Student: The target is a Myb/SANT-like DNA-binding domain-containing protein from the newt Pleurodeles waltl, possibly just one domain of it. Its sequence is: MARASGERAPAFTAQELEKLVDGDLPQYTLFYGPPDQQVSAHQKKDIWRAIAKDVRTLGVHHRRSTHCRKRWEDIRRWSKKTAEAQLGMASQRGRGARRTMTPLMFRILAVAYPELDGRLRESQQT

The binder is a nanobody, numbered sequentially along its chain, and it starts as: EVQLVESGGGLVQAGGSLRLSCVASGIDISANSMAWYRQPPGNERDWVATIFKEYTIYADSVKGRFTVSRDNAKNTLYLQMNSLEPEDTATYYCWDPTGKIWGQGTLVTVSS

This is the structural model for those sequences.
């Protein structure tokens, strides 16, 4: 039986990822902060619907709000892993390719993982 | 240097309206997320509203009564407050989450 509907949606473009980050980071405490500072589950869904609508203005693909949230969670985790690898690479490696933080990842790190951000900044000073 | 200056606060009767302004310098508010918070007397700061590009999000307590907007030519953020209630009494702050900069605040007092 052929899987005509098995084609995958295209990968998020850099511009789409920027819109995810621009939509989530300013509301980071409302999503992930202390329980008395978070918004309701309903409001979180409304925020993700608004982010998805903004992403769709780029005209790349019809991104659903759940796919936007999942992609955001993935790039947040990837940013953490990249920072951790760079801290290990800075202390242990003298050669070879280094994993590279992008400007978008630095934005995420500064808000979501401030301890790692601080350590990375210290490791890059003399 | 980023500076945020709120104005437009004052004393108003319940049911009335008031418009707050936040003039920004050192950032382009059209490119950034901006927010309004408020601190009722003796309490913690509470989120009120966020504007980012063409979308706005409101706390449930103000939805339908407050409107956030901006004038990019004046680099100014606004909060239009309608149907004010005594519970809206607070010092109102604009917030730049990227620079982690608060304004000095403007006091709104709603009398019954």
């Amino acid at each position: 039986m052929a899987r005509a509907s098995g084609e995958r949606a295209p990968a998020f473009t850099a511009q789409e990822l920027e819109k995810l980050v621009d939509g989530d980071l300013p509301q980071y405490t409302l999503f992930y902060g202390p329980p008395d500072q978070q918004v309701s589950a309903h409001q979180k869904k409304d925020i993700w619907r608004a982010i998805a609508k903004d992403v769709r203005t780029l005209g790349v693909h019809h991104r659903r709000s759940t796919h936007c949230r999942k992609r955001w969670e993935d790039i947040r985790r990837w940013s953490k892993k990249t920072a951790e690898a760079q801290l290990g690479m800075a202390s242990q490696r003298g050669r070879g390719a280094r994993r590279t933080m992008t400007p978008l990842m630095f934005r995420i790190l500064a808000v979501a993982y401030p301890e790692l951000d601080g350590r990375l900044r210290e490791s890059q000073q003399t | 240097e980023v500076q945020l200056v709120e104005s437009g606060g004052g004393l108003v009767q319940a049911g009335g309206s008031l418009r707050l302004s936040c003039v920004a310098s050192g950032i382009d508010i059209s490119a950034n997320s901006m927010a309004w918070y408020r601190q009722p007397p003796g309490n913690e700061r509470d989120w009120v509203a966020t504007i980012f590009k063409e979308y706005t999000i409101y706390a449930d307590s103000v939805k339908g009564r407050f409107t956030v907007s901006r004038d990019n030519a004046k680099n100014t953020l606004y909060l239009q407050m309608n149907s004010l209630e005594p519970e809206d009494t607070a010092t109102y702050y604009c917030w730049d989450p990227t620079g982690k900069i608060w304004g000095q605040g403007t006091l709104v007092t709603v009398s019954s």

What is the site like?

Tutor: It spans helices and loops, mixing nonpolar target residues such as P26, L30 and I47 with polar and charged ones such as Q27, D22 and D54. Every structure and outcome here is computed by a model, with nothing measured.

Student: Each trial builds on the best design so far, the baseline. Does K100→R make the binder stickier?

Tutor: No, it is predicted to be less sticky. The binder's K100, in CDR3, only grazes target A110, and with arginine the model cannot place the binder reliably. The charge is unchanged, and so faint a contact doesn't explain the loss.

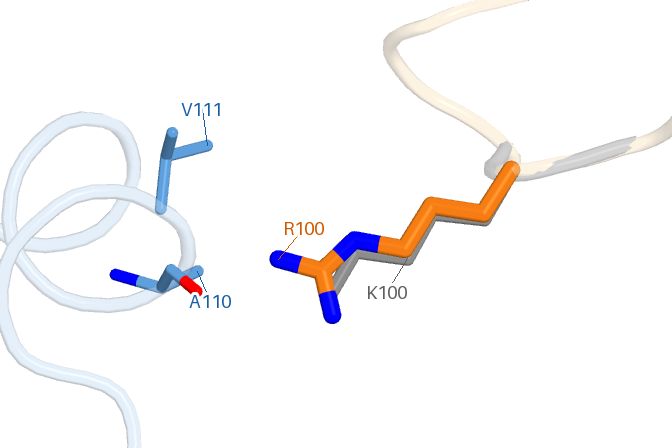
K100→R, overlaid on the earlier pose near target A110 and V111, with the old side chain gray, the new one orange and target residues blue. Throughout, dashed lines are the polar contacts of just the one model drawn; the description keeps to bonds found in a majority of the models.

Student: Does P97→I weaken or strengthen the association?

Tutor: It greatly weakens the predicted association. The binder's P97, in CDR3, rests against target P26, while the isoleucine variant has no dependable pose. A bulkier, branched side chain may fit poorly there.

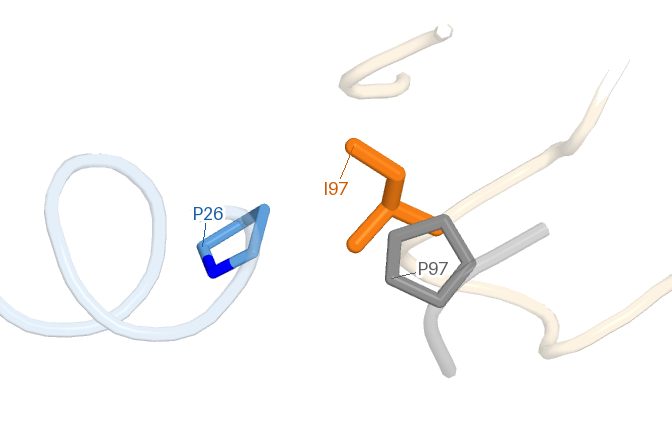
P97→I beside target P26.

Student: Can I order G99→S without worrying about losing binding?

Tutor: No, predicted binding drops. The binder's G99 has no consistent target contact, and serine leaves the pose uncertain. Contacts offer no explanation, though CDR3 might need glycine's backbone freedom.

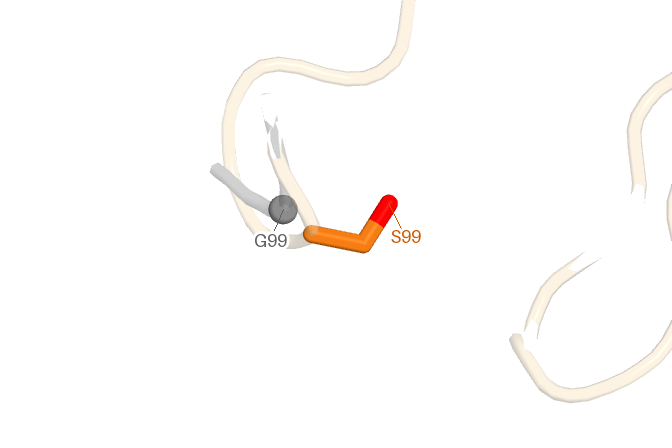
G99→S, overlaid on the earlier pose, with no target residue close enough to draw.

Student: Does S33→A impair binding?

Tutor: Yes, modelled binding is impaired. The binder's S33, in CDR1, lies against target P26, and alanine yields no trustworthy pose. Only a hydroxyl is removed, which suggests that this polar group matters.

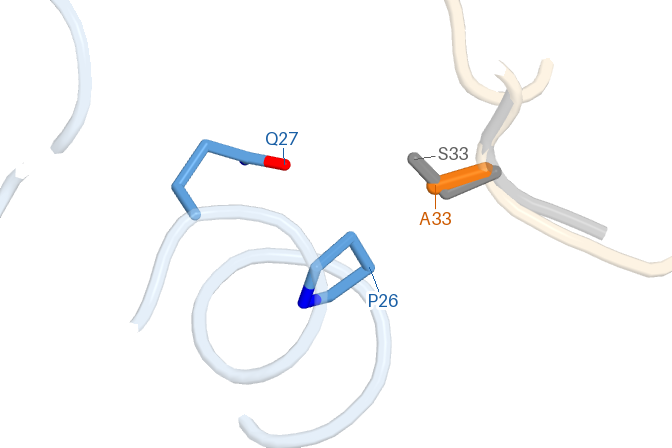
S33→A, overlaid on the earlier pose near target P26 and Q27.

Student: Imagine the baseline with S33→R + Y55→Q. How would its affinity compare?

Tutor: Predicted affinity is far lower. The binder's S33 meets target P26, and its Y55, in CDR2, covers target A50 and D54; the variant has no reliable placement. Crowding by arginine or loss of the aromatic ring could be responsible.

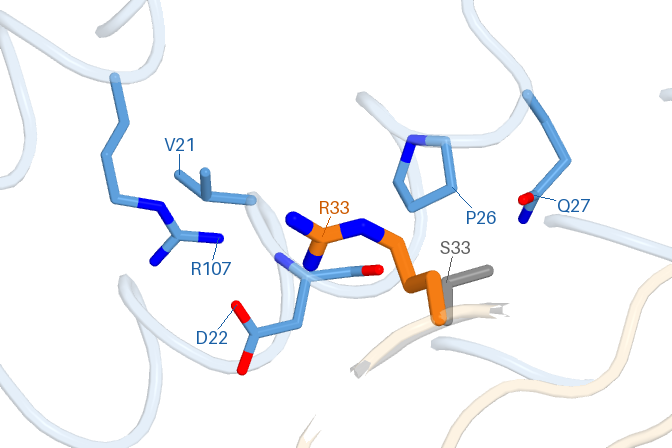
S33→R, overlaid on the earlier pose among target V21, D22, P26, Q27 and R107.

Student: Does S33→L + K53→R show enhanced affinity over the baseline?

Tutor: No, computed affinity is sharply diminished, and the pose is unresolved. Leucine adds bulk where serine meets target P26. The binder's K53, in CDR2, sits near the equally positive target K19, and arginine keeps that charge. Neither substitution can be singled out.

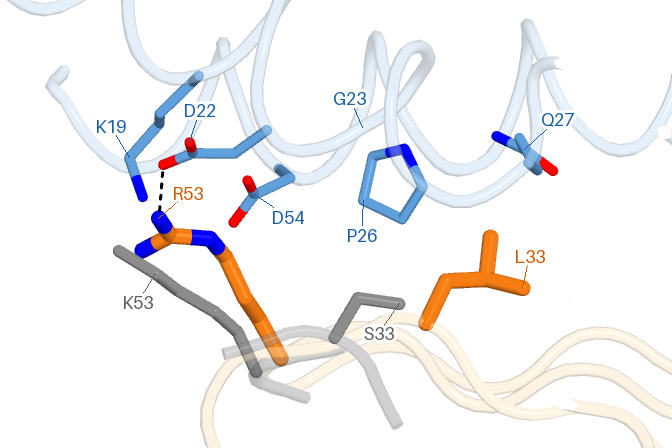
S33→L + K53→R with target K19, D22, G23, P26, Q27 and D54.

Student: Does I57→H + P97→I make it stickier?

Tutor: No, it is predicted to be much less sticky. The binder's I57, in CDR2, makes a nonpolar contact with target I47, and its P97 with target P26; the variant cannot be placed with confidence. P97→I already does great harm alone, so we learn little about histidine.

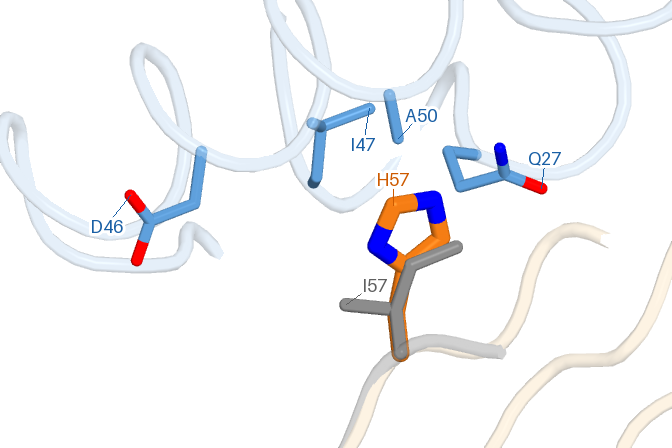
I57→H, overlaid on the earlier pose near target Q27, D46, I47 and A50.

Student: Does S33→L + F52→K weaken or strengthen the association?

Tutor: It weakens it greatly in the prediction. The binder's S33 touches target P26, and its F52, in CDR2, leans on target D22. Lysine could in principle pair with that aspartate, but no credible pose emerges. Enlarging position 33 is again a suspect, though it isn't isolated.

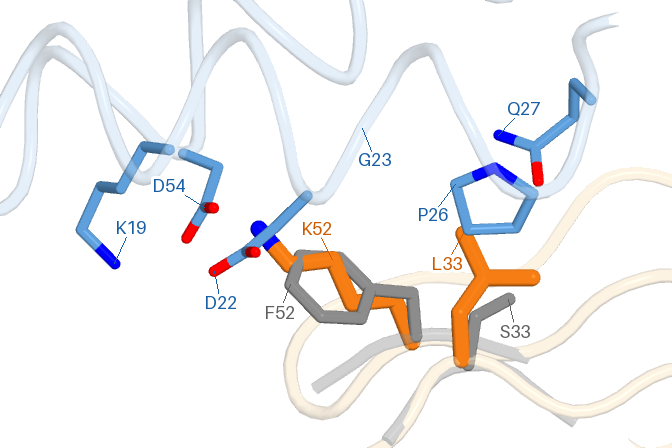
S33→L + F52→K, overlaid on the earlier pose with target K19, D22, G23, P26, Q27 and D54.

Student: Can I order T50→H without risking binding?

Tutor: No, expect a large drop. The binder's T50, in CDR2, fits against target Q27, and with histidine the model settles on no pose. The ring is probably too large for that space.

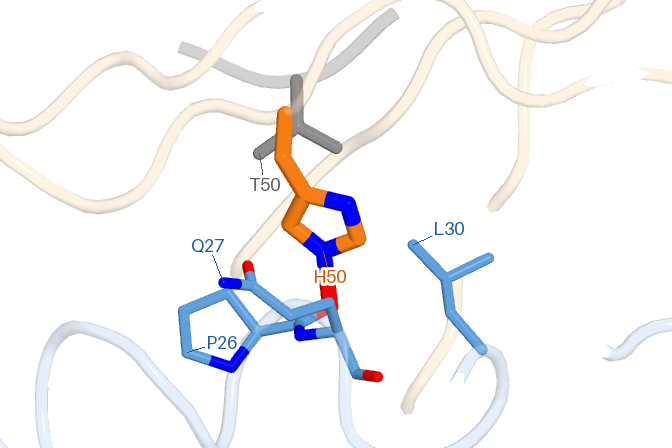
T50→H near target P26, Q27 and L30.

Student: Does F52→A impair binding?

Tutor: No, predicted binding is left about intact. Alanine gives up the contact with target D22 and only skims target Q27. The pose shifts, however: the binder's E54 meets target D54, and its Y55 hydrogen-bonds to target Q27 and the G23 backbone. These gains may offset the missing ring. The starting design remains the baseline.

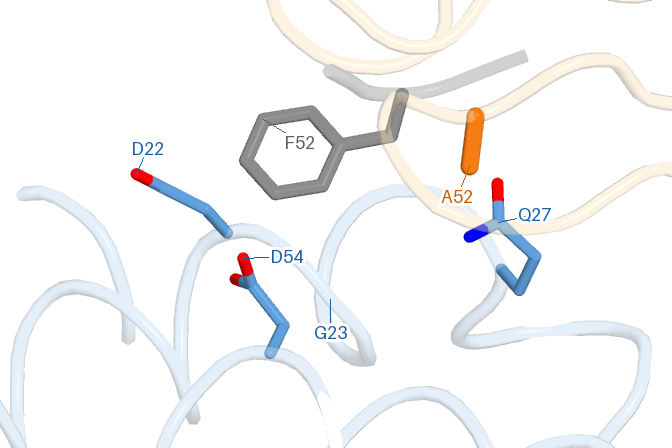
F52→A with target D22, G23, Q27 and D54.

Student: How would affinity compare with T50→S + Y55→L?

Tutor: It is predicted to be far higher, and this becomes the baseline. The binder shifts, and serine leaves threonine's contact with target Q27, just brushing target L30. Where tyrosine covered target A50 and D54, leucine nestles against target D46, I47 and A50, while the binder's K53 gains a salt bridge to target D54. Leucine plausibly suits that partly nonpolar helix face, but the two substitutions share the credit.

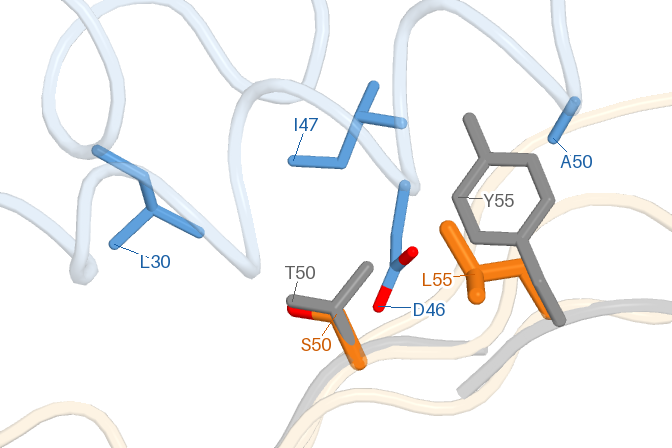
T50→S + Y55→L with target L30, D46, I47 and A50, the old binder overlaid on the new pose.

Student: Does P97→G + K100→R show enhanced affinity?

Tutor: No, modelled affinity is greatly diminished. Glycine trades proline's packing on target P26 for faint contacts with target L25, P26, R107 and V111. Arginine presses on target A110, which lysine only grazed, but approaches the positive target R121.

The pose moves, bringing the binder's S33 onto target G23 and its A35 and Y37 to target P26. Although binder K53 escapes target K19, binder E54 loses its salt bridge to target K53, and binder L55 leaves target A50. That loosening of CDR2 may outweigh the gains.

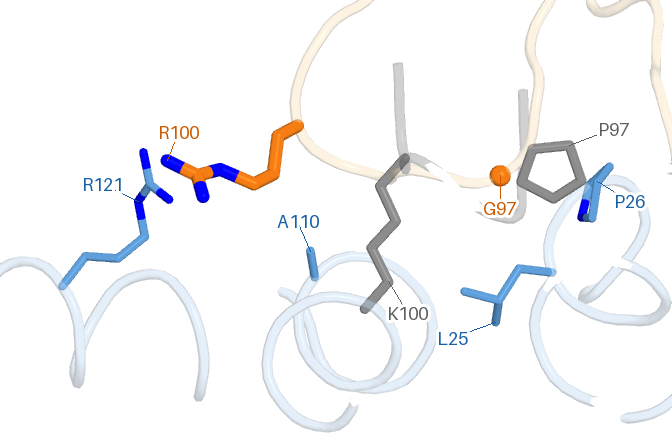
P97→G + K100→R with target L25, P26, A110 and R121, the old binder overlaid on the new pose.

Student: Does N32→H + F52→W make it stickier?

Tutor: No, it is predicted to be about equally sticky, so the baseline stays. In CDR1, histidine loses asparagine's light touch on target D22 and P26. The binder's F52 now lies on target G23, A50 and I51, and tryptophan keeps those contacts while adding target D54. A larger ring appears to fit, without net benefit in this pair.

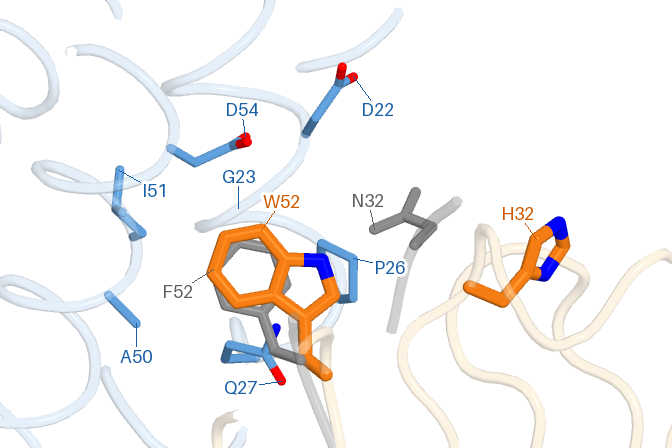
N32→H + F52→W with target D22, G23, P26, Q27, A50, I51 and D54.

Student: Does S50→T + P97→G weaken or strengthen the association?

Tutor: It strengthens the predicted association, and both are carried forward. Threonine lightly touches target Q27 and L30, where serine reached only L30. Glycine exchanges proline's packing on target P26 for glancing contacts with target L25 and P26. Such faint contacts don't explain the gain, and neither substitution is isolated.

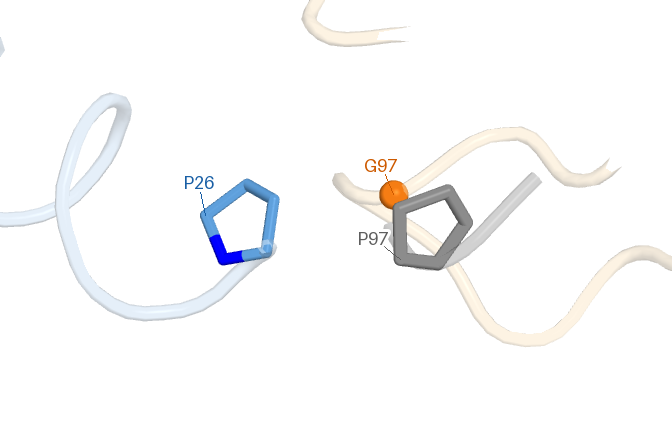
P97→G beside target P26.

Student: Can I order K100→R on this baseline without worrying?

Tutor: Yes, binding is expected to improve, and arginine joins the baseline. Lysine has no lasting contact here, whereas arginine hydrogen-bonds to the backbone of target L25 and lies against target V111. Its long side chain and guanidinium tip suit that double role.

The same substitution hurts the starting design, so context matters. This design also differs from the earlier P97→G + K100→R variant only in having threonine rather than serine at binder position 50. That methyl group may help hold a pose that arginine can use.

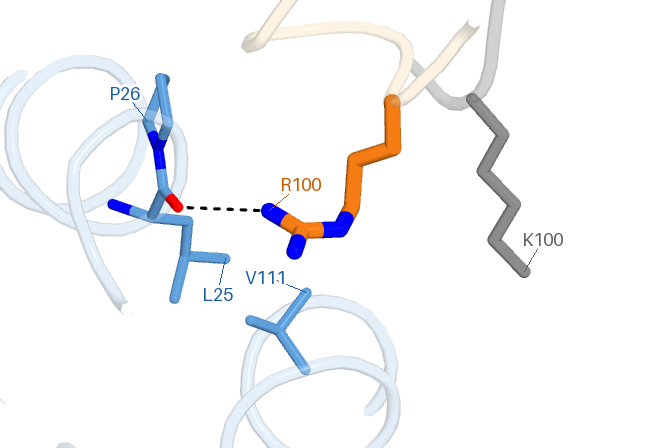
K100→R with target L25, P26 and V111.

Student: Does S33→I + R100→I impair binding?

Tutor: Yes, severely in the prediction, and no reliable pose remains. The baseline's S33 touches target P26 and hydrogen-bonds to target Q27, while its R100 engages target L25 and V111. Isoleucine's side chain can supply neither hydrogen bond, a plausible cause, though the blame can't be divided.

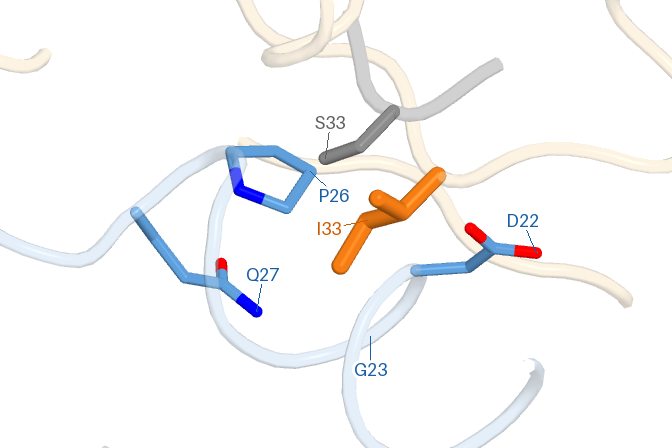
S33→I with target D22, G23, P26 and Q27.

Student: How would affinity compare with T50→V + F52→L?

Tutor: Computed affinity is much lower. Valine keeps threonine's faint contact with target L30 but loses target Q27. Leucine meets only target I47, where phenylalanine covered target G23, A50 and I51, and the binder's I57 gains a contact with target Q43. The lost hydroxyl or the lost ring could matter. Alanine at 52 is tolerated in the starting design, so any need for a ring would depend on the pose.

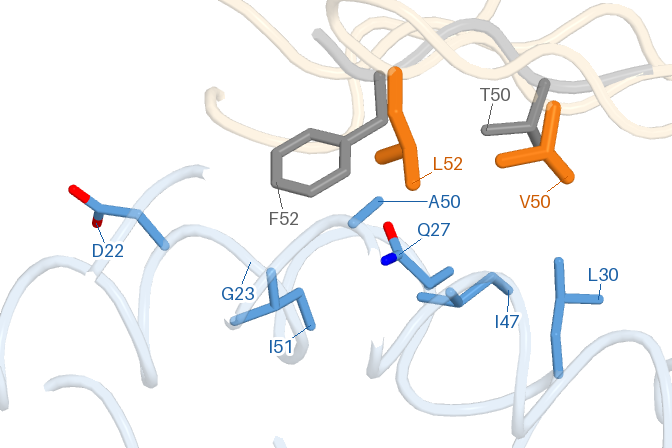
T50→V + F52→L with target D22, G23, Q27, L30, I47, A50 and I51.

Student: Does L55→F + R100→N show enhanced affinity?

Tutor: No, predicted affinity is greatly diminished. Phenylalanine keeps leucine's contacts with target D46, I47 and A50, but the shorter asparagine holds neither target L25 nor V111. The binder's I57 picks up target V39 and Q43, while its Y58 loses a backbone hydrogen bond to Q43. The lost hydrogen bonds are a likely cause, though phenylalanine isn't cleared.

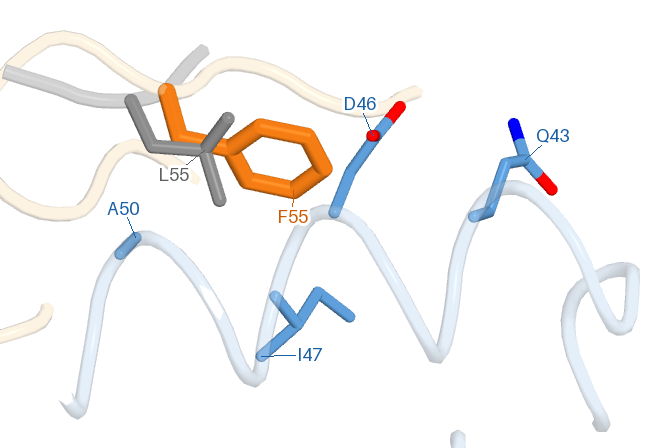
L55→F with target Q43, D46, I47 and A50.

Student: Which design is best overall?

Tutor: The one carrying Y55→L + P97→G + K100→R, with position 50 back to threonine. It is predicted to bind far better than the start, with a confidently modelled interface. Its sequence is: EVQLVESGGGLVQAGGSLRLSCVASGIDISANSMAWYRQPPGNERDWVATIFKELTIYADSVKGRFTVSRDNAKNTLYLQMNSLEPEDTATYYCWDGTGRIWGQGTLVTVSS

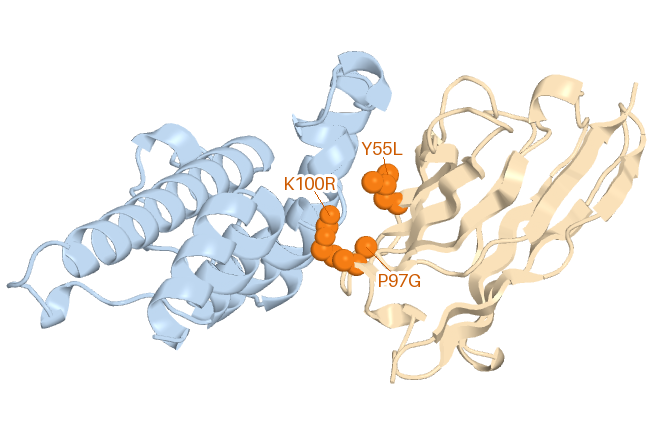
The final complex, with the target pale blue, the binder pale orange and side chains that differ from the start as orange spheres.

Student: So what does this target want from a binder?

Tutor: The predictions favor nonpolar CDR2 side chains against the target's helices: an aromatic ring at 52 over G23, A50 and I51, leucine at 55 on D46, I47 and A50, and isoleucine at 57 on I47. Alongside them, binder K53 pairs with target D54, binder E54 with target K53, and the backbone of binder Y58 bonds to target Q43. Binder W47 covers target L30 and V39, and binder W95 covers target P26, though neither tryptophan is varied.

Near target P26 and Q27, they favor small binder residues: serine at 33, threonine at 50 and, with that threonine, glycine at 97. In that setting, arginine at 100 can reach the target's L25 backbone and V111. They argue against replacing binder S33 or G99, putting bulk at 50 or 97, or shortening R100, and against assuming that a substitution behaves alike in every pose.